Antibody Fv designs against the HTH domain of Rv0494

The binder covered a surface of helices and loops on the GntR-type helix-turn-helix (HTH) domain of Rv0494 from Mycobacterium tuberculosis. This surface included a helix with exposed aspartates, the loop following it, and neighbouring hydrophobic side chains. All structures and outcomes described here were predicted by a model, and none was measured in an experiment.

Target sequence: QRVDERIATTIADAILDGVFPPGSTLPPERDLAERLGVNRTSLRQGLARLQQMGLIEVRHGSGSVVRDP

Starting Fv: VH: EVQLVQSGAEVKKPGASVKVSCKASGYTFTDNVMHWVRQAPGQGLEWIGGINPGTGEAFYRRKFQGRVTMTADTSTSTVYMELSSLRSEDTAVYYCARIDYLGPGPSFYWGQGTLVTVSS VL: DVQVTQSPSSLSASVGDRVTITCRSSQSVKGGNGYDRLSWYLHKPGKAPQLLIYEASRRASGVPDRFSGSGSGTDFTLTISSLQPEDFATYYCQQHSRKTRTFGQGTKVEIK

A model of the two together, with the target as the first chain:
Amino acid sequence: QRVDERIATTIADAILDGVFPPGSTLPPERDLAERLGVNRTSLRQGLARLQQMGLIEVRHGSGSVVRDP
Amino acid sequence: EVQLVQSGAEVKKPGASVKVSCKASGYTFTDNVMHWVRQAPGQGLEWIGGINPGTGEAFYRRKFQGRVTMTADTSTSTVYMELSSLRSEDTAVYYCARIDYLGPGPSFYWGQGTLVTVSS
Amino acid sequence: DVQVTQSPSSLSASVGDRVTITCRSSQSVKGGNGYDRLSWYLHKPGKAPQLLIYEASRRASGVPDRFSGSGSGTDFTLTISSLQPEDFATYYCQQHSRKTRTFGQGTKVEIK
Repeated sequence: QRVDERIATTIADAILDGVFPPGSTLPPERDLAERLGVNRTSLRQGLARLQQMGLIEVRHGSGSVVRDP
Repeated sequence: EVQLVQSGAEVKKPGASVKVSCKASGYTFTDNVMHWVRQAPGQGLEWIGGINPGTGEAFYRRKFQGRVTMTADTSTSTVYMELSSLRSEDTAVYYCARIDYLGPGPSFYWGQGTLVTVSS
Repeated sequence: DVQVTQSPSSLSASVGDRVTITCRSSQSVKGGNGYDRLSWYLHKPGKAPQLLIYEASRRASGVPDRFSGSGSGTDFTLTISSLQPEDFATYYCQQHSRKTRTFGQGTKVEIK
């Protein structure tokens, strides 16, 4: 499994479980990468996948916002 | 070390309420939803609901809607589950459980369980 | 309202046996990302349930490789390739494709 796919699946599961409700902001990229045990480049690729799936909106400098489905 | 420590066993009469506590330690309390699951004697596991301690938002299985209330106290890192209008069928071991999705894979931690006995 | 049904409800087996347990959901358990949100747990009396498999086929940390999961959509299987003494327990599938979670009724694996 690709690292960016694993990251996207992991965060999607957290969103679905209610850890990150709609409208909330994900933790800062540094903190999120540290928790996931991945580098920031891989994290950004995973976040891009989540945005492509419509689960988040990536915002430069402001963190990523969880979308309402 | 993640620990979920639950309150002790309870004996209740039908029609009463019970409030079970679950004190969390070893992780950031507001990072995860706390789930509640029960097992009646001779029966399987049954999910009751969950609460996001950071927002206070709770969500319940439809079967329990109207009888269950979950709350969280961030100052003590404790989640409570209150079940009202108890019946004999509510006799069960009640577990709190936490899943952390944000590690290398999901990690799942359960409390030790709280026996609630409803007897007439 | 997604229901999951396990089969069989119980089975008797010996150490070394290959055991299979099935789980069928009333609706697809795939989330919006296409992954199956189906887990398998092991539960022994007096102990907390233990996560074995997540995303239908991924072993949780520390779970021996004799445990494997397969399937997609609505039909899933847990396989224990060579049953060990510590594996006599009740096994549950659980879906979480929606905000709520649903367990199967359980499969008790007993020593023959």

Residues were numbered sequentially along each chain rather than by an antibody scheme, with binder residues marked VH or VL. At the start, VL Arg37 and VL Arg101 formed salt bridges with target Asp13 and Asp17, respectively, and VH Tyr101 lay along the same helix. VH Leu102 rested against target Phe20, Arg35 and Leu36, while VH Asp31 paired with that arginine. Each design was made from and compared with the best so far, called the reference.

Design 1 combined VL Glu55 to Gln with VL Arg101 to His and scored level with the starting Fv, which remained the reference. VL Gln55 exchanged a like-charge approach to target Asp13 for hydrogen bonds with Thr9 and Asp13. VL His101 reduced the salt bridge with target Asp17 to a hydrogen bond. The effects may have cancelled, or both may have been small.

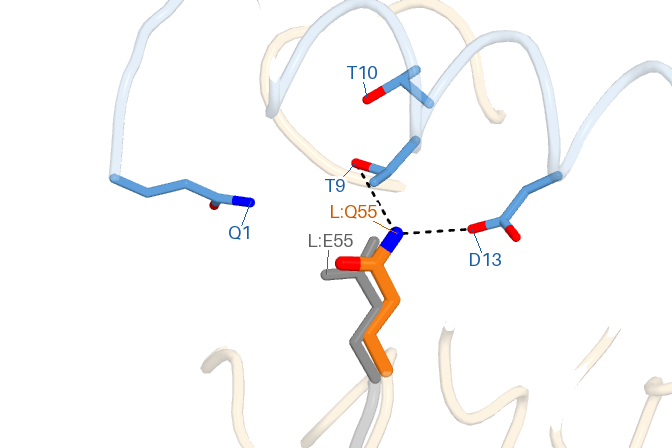
VL Glu55 to Gln near target Thr9 and Asp13, with the old side chain gray, the new one orange and target residues blue. In every panel, a dashed line is a polar contact in that particular model; the text follows the consensus of the predictions, so the two can differ.

In design 2, VH Asp31 to Met and VL His96 to Met had a negative predicted effect. The aspartate had formed a salt bridge with target Arg35, whereas the histidine had only grazed target Asp13 and Leu16. The new complex could not be modelled reliably, so its contacts offered no explanation.

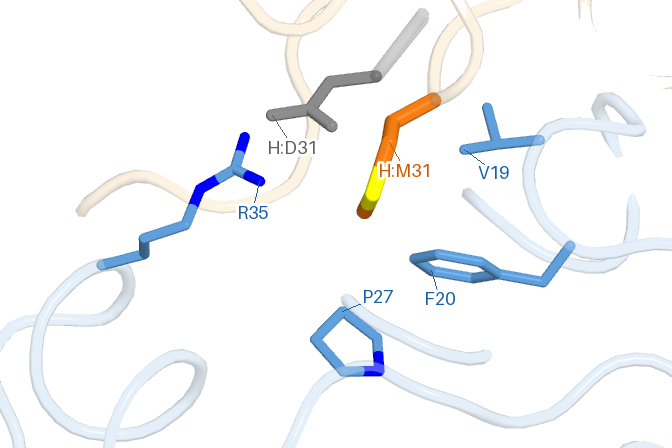
VH Asp31 to Met, shown with target Val19, Phe20, Pro27 and Arg35.

Design 3, with VL Gly31 to Phe and VL Tyr35 to Phe in CDR-L1, scored above the reference. Where glycine had made no lasting contact, VL Phe31 lay against target Leu16 and Leu55. VL Phe35 kept the tyrosine's contact with target Thr9 and also reached Ala8 and Met53. Covering more nonpolar surface probably helped, although the share of each replacement was unknown. Both were carried forward.

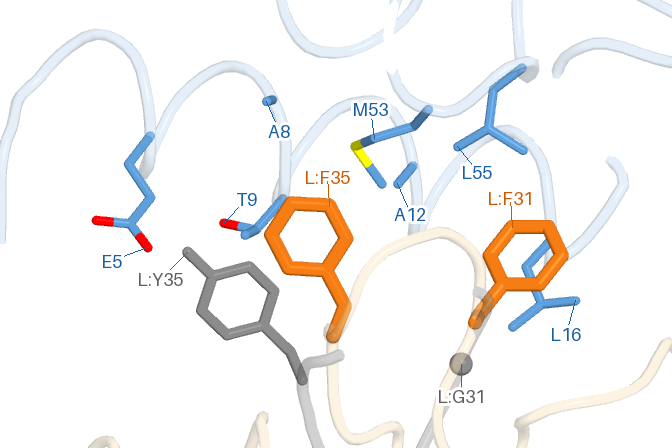
VL Gly31 to Phe and VL Tyr35 to Phe, with target Ala8, Thr9, Leu16, Met53 and Leu55.

Design 4 introduced VH Leu102 to Phe, VH Pro106 to Arg and VL Gly32 to Leu, and was expected to be a much stronger binder. In CDR-H3, VH Phe102 retained the leucine's contacts and added target Thr10 and Leu32. VH Arg106 formed a salt bridge with target Asp13, where proline had lacked a stable partner. VL Leu32 made no consistent contact, whereas glycine had brushed target Met53. Elsewhere, VH Tyr101 gained a hydrogen bond to target Asp17, and VH Asp31 lost its salt bridge. The new charge pair was a plausible contributor but was not isolated. All three replacements entered the reference.

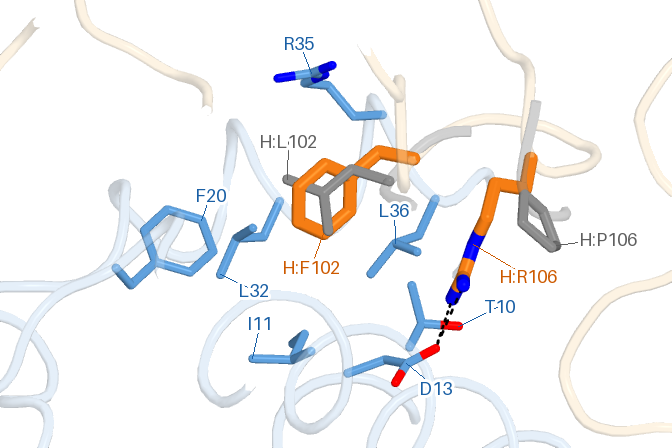
VH Leu102 to Phe and VH Pro106 to Arg, with target Thr10, Asp13, Phe20, Leu32, Arg35 and Leu36.

With VH Gly103 to Glu, VL Phe31 to Trp and VL Arg37 to Phe, design 5 scored below the reference. The backbone hydrogen bond from VH Gly103 to target Arg35 disappeared. VL Trp31 still covered target Leu16 and Leu55, trading Met53 for Ile15 and Pro69. VL Phe37 touched the helix but could not reproduce the arginine's salt bridges with target Asp13 and Asp17. The lost polar interactions may have outweighed the new packing.

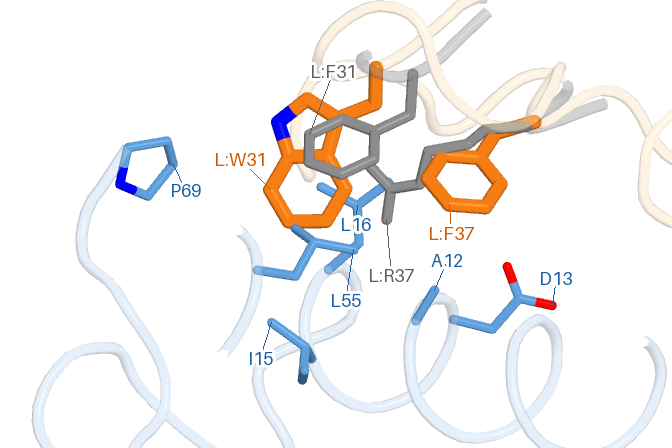
VL Phe31 to Trp and VL Arg37 to Phe near target Asp13, Leu16 and Leu55, with the old binder superimposed on the new pose.

The predicted effect of VL Gly34 to Ser and VL His96 to Arg in design 6 was neutral, and neither was kept. The serine only skimmed target Thr9, at a position previously without stable contact. In CDR-L3, VL Arg96 replaced a hydrogen bond to target Asp17 with salt bridges to Asp13 and Asp17. Because binder arginines already engaged both aspartates, another may have had little to add.

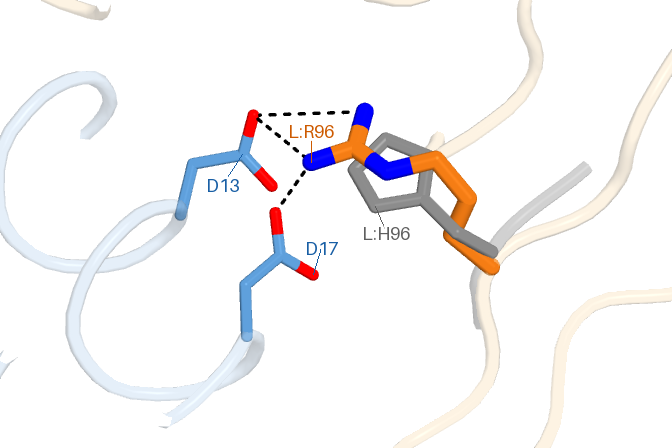
VL His96 to Arg beside target Asp13 and Asp17.

Design 7 paired VL Phe35 to Ile with VL Arg101 to Tyr and was expected to be a weaker binder. In the reference, the phenylalanine spanned target Thr9, Ala12 and Asp13, but isoleucine reached only Thr9. VL Tyr101 offered target Asp17 a hydrogen bond in place of a salt bridge. Reduced coverage of the helix was a possible cause, although the two effects were not separated.

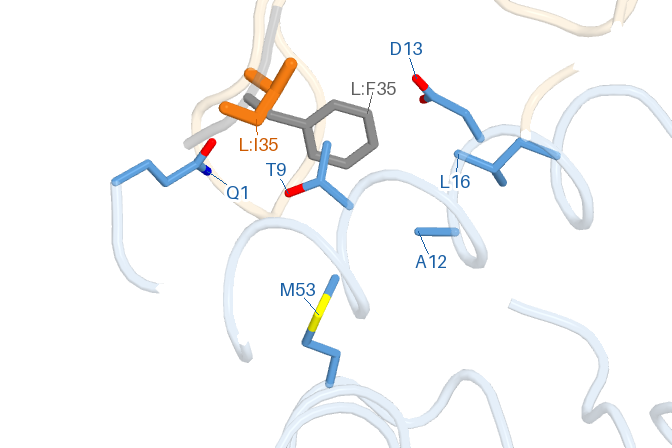
VL Phe35 to Ile, shown with target Thr9, Ala12 and Asp13.

Design 8 carried VH Phe102 to Leu, VL His96 to Arg and VL Arg101 to Trp, and its predicted effect was negative. VH Leu102 gave up target Thr10 and Leu32. VL Arg96 left the histidine's partner, target Asp17, to pair with Asp13, and VL Trp101 held Asp17 by a hydrogen bond instead of a salt bridge. VL Arg37 also lost its bridge to that aspartate. This combined loss of charge pairing may have mattered more than any single replacement.

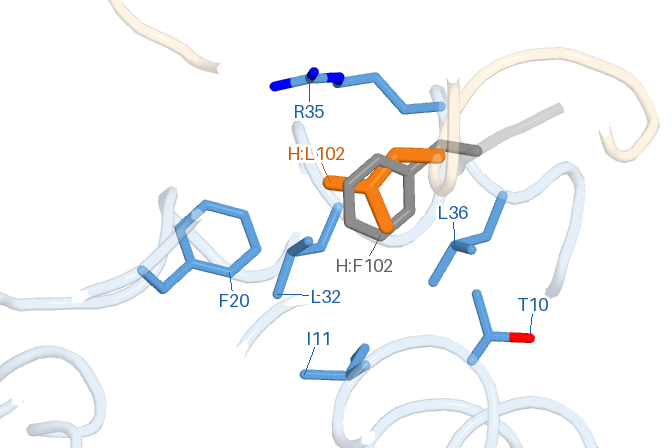
VH Phe102 to Leu among target Thr10, Phe20, Leu32, Arg35 and Leu36.

Design 9, comprising VH Asn52 to Val, VL Phe31 to Asn and VL Asn33 to Tyr, scored far below the reference. Valine touched target Gly18 but could not supply the asparagine's hydrogen bond to its backbone, and VH Val33 lost contact with target Gly18 and Val19. VL Asn31 kept only target Leu16, while VL Tyr33, at a previously idle position, took over the Leu16, Met53 and Leu55 patch. A loosened hold on the target loop, a poorer fit of the relocated ring, or both could have been responsible.

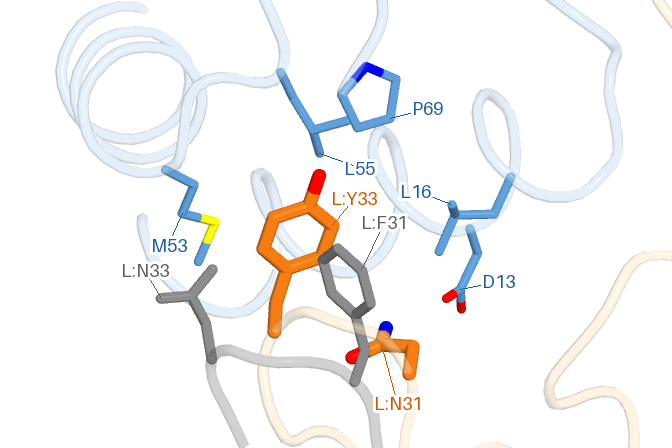
VL Phe31 to Asn and VL Asn33 to Tyr, with target Leu16, Met53 and Leu55.

Design 10, comprising VH Thr55 to Tyr alone, scored slightly above the reference. This CDR-H2 threonine had touched target Pro21, and the tyrosine kept that contact while extending to Ser24. Aromatic rings often pack well against proline, so broader coverage of the loop probably explained the small gain. This design became the reference.

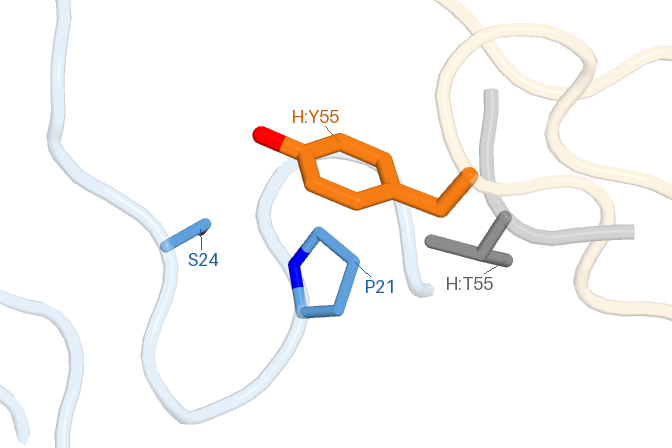
VH Thr55 to Tyr beside target Pro21 and Ser24.

In design 11, VH Phe102 to Leu and VL Arg101 to Trp left the prediction essentially unchanged and were not retained. Leucine stayed against target Phe20 and Leu36, exchanging Thr10 and Arg35 for Leu32. Tryptophan turned the salt bridge with target Asp17 into a hydrogen bond. VL Arg37 lost its salt bridges, perhaps offset by those contacts that returned, from VH Asp31 to target Arg35 and VH His35 to target Asp17. The contacts did not clearly explain the difference from design 8.

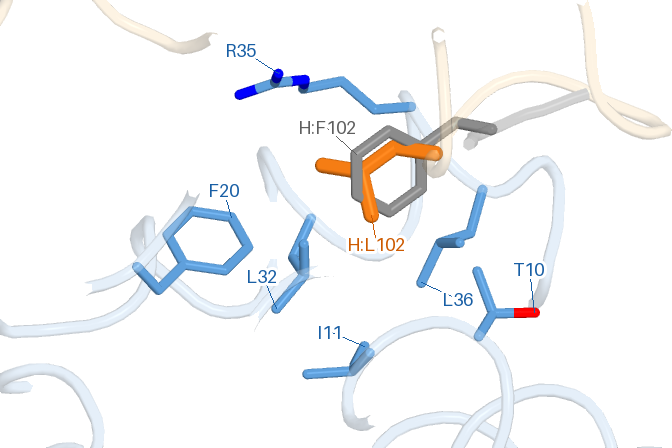
VH Phe102 to Leu, shown with target Phe20, Leu32 and Leu36.

VH Arg106 to Tyr and VL Phe35 to Leu gave design 12 a negative predicted effect. Tyrosine still lay against target Asp13 but formed a hydrogen bond rather than a salt bridge. Like isoleucine before it, VL Leu35 touched only target Thr9, losing Ala12 and Asp13. Either the missing charge or the reduced helix coverage could have accounted for the decline.

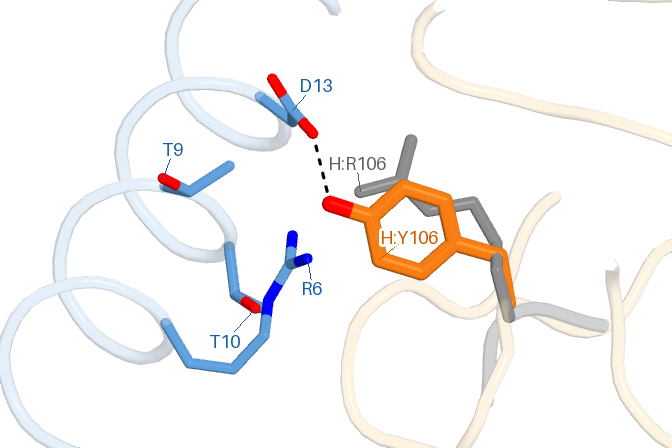
VH Arg106 to Tyr near target Arg6, Thr9, Thr10 and Asp13.

With VL Arg37 to Tyr as its only replacement, design 13 was expected to be a slightly weaker binder. Tyrosine preserved the contact with target Leu16 and hydrogen bonded to Asp13, but the salt bridges to Asp13 and Asp17 were gone. This suggested a modest preference for positive charge here, consistent with design 5.

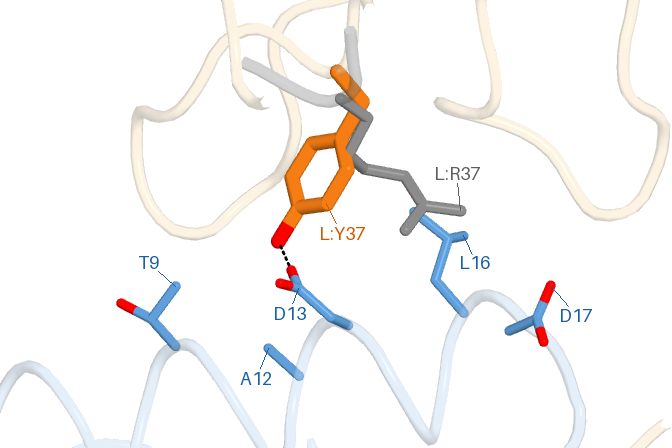
VL Arg37 to Tyr beside target Asp13, Leu16 and Asp17.

Design 14 contained only VL Arg101 to Trp and scored about the same as the reference, which was kept. The salt bridge to target Asp17 vanished, and tryptophan found no stable contact, although VL Lys99 now touched the aspartate. That bridge appeared dispensable, perhaps because target Asp17 had other partners. Read alongside design 11, this also suggested that leucine served about as well as phenylalanine at VH position 102.

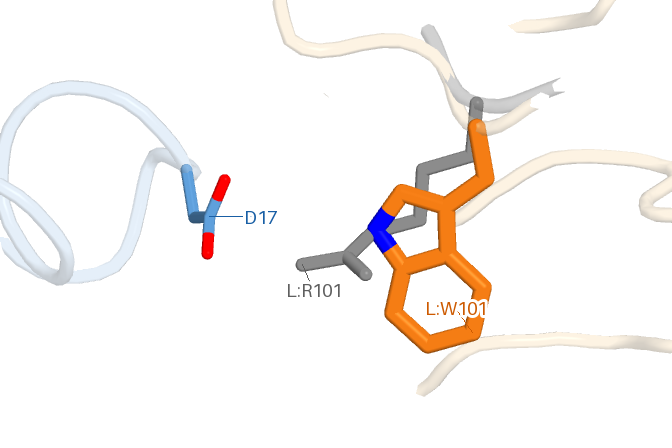
VL Arg101 to Trp, shown with target Asp17.

Design 15 combined VH Arg106 to Asn with VL Lys99 to His and scored below the reference. The shorter, neutral asparagine lost hold of target Asp13, and VL Arg37 also lost its bridge to that residue. VL His99 formed a backbone hydrogen bond with target Leu16, which lysine had only brushed. Together with designs 4 and 12, this pointed to a useful role for VH Arg106, although it was never varied alone.

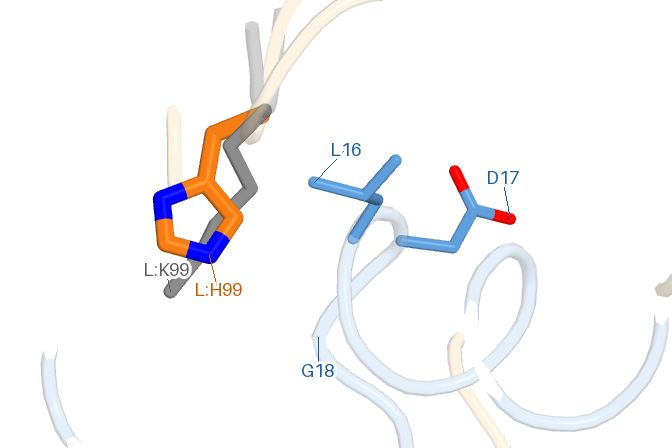
VL Lys99 to His near target Leu16, Asp17 and Gly18.

Design 10 was the best overall, scoring far above the starting Fv with a confidently predicted interface. It carried VH Thr55 to Tyr, VH Leu102 to Phe, VH Pro106 to Arg, VL Gly31 to Phe, VL Gly32 to Leu and VL Tyr35 to Phe.

Final Fv: VH: EVQLVQSGAEVKKPGASVKVSCKASGYTFTDNVMHWVRQAPGQGLEWIGGINPGYGEAFYRRKFQGRVTMTADTSTSTVYMELSSLRSEDTAVYYCARIDYFGPGRSFYWGQGTLVTVSS VL: DVQVTQSPSSLSASVGDRVTITCRSSQSVKFLNGFDRLSWYLHKPGKAPQLLIYEASRRASGVPDRFSGSGSGTDFTLTISSLQPEDFATYYCQQHSRKTRTFGQGTKVEIK

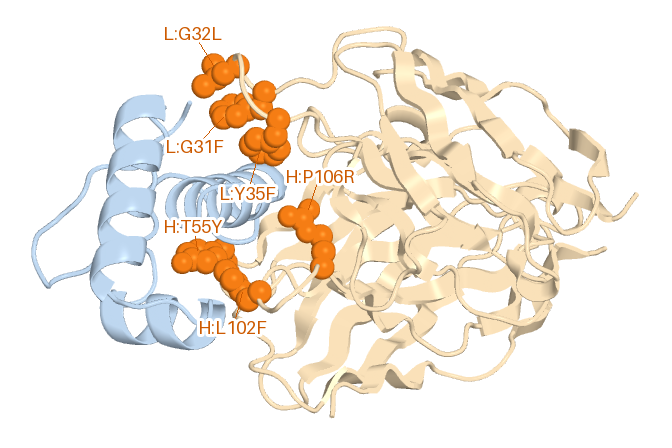
The final complex, with the target pale blue, the binder pale orange and side chains that differ from the start as orange spheres.

The predictions favored positive charge facing target Asp13 and Asp17, flanked by hydrophobic packing. VH Arg106 and VL Arg37 appeared to be the most useful charges, whereas an extra arginine at VL position 96 brought no evident gain and VL Arg101 was replaceable. The favored packing placed VL Phe31 on target Leu16, Met53 and Leu55, VL Phe35 along target Thr9 to Asp13, and phenylalanine or leucine at VH position 102 against target Phe20 and Leu36. VH Tyr55 added a little at target Pro21 and Ser24. VH Tyr101 on the helix and VH Val33 on the loop also carried the interface but were never varied.

The predictions disfavored neutral residues at VH position 106 or VL position 37, and aliphatic ones at VL position 35. Designs that gave up the hydrogen bonds from VH Asn52 or VH Gly103 to the target backbone also scored lower. Most of these preferences were inferred from combined replacements, so they were less certain than those tested singly.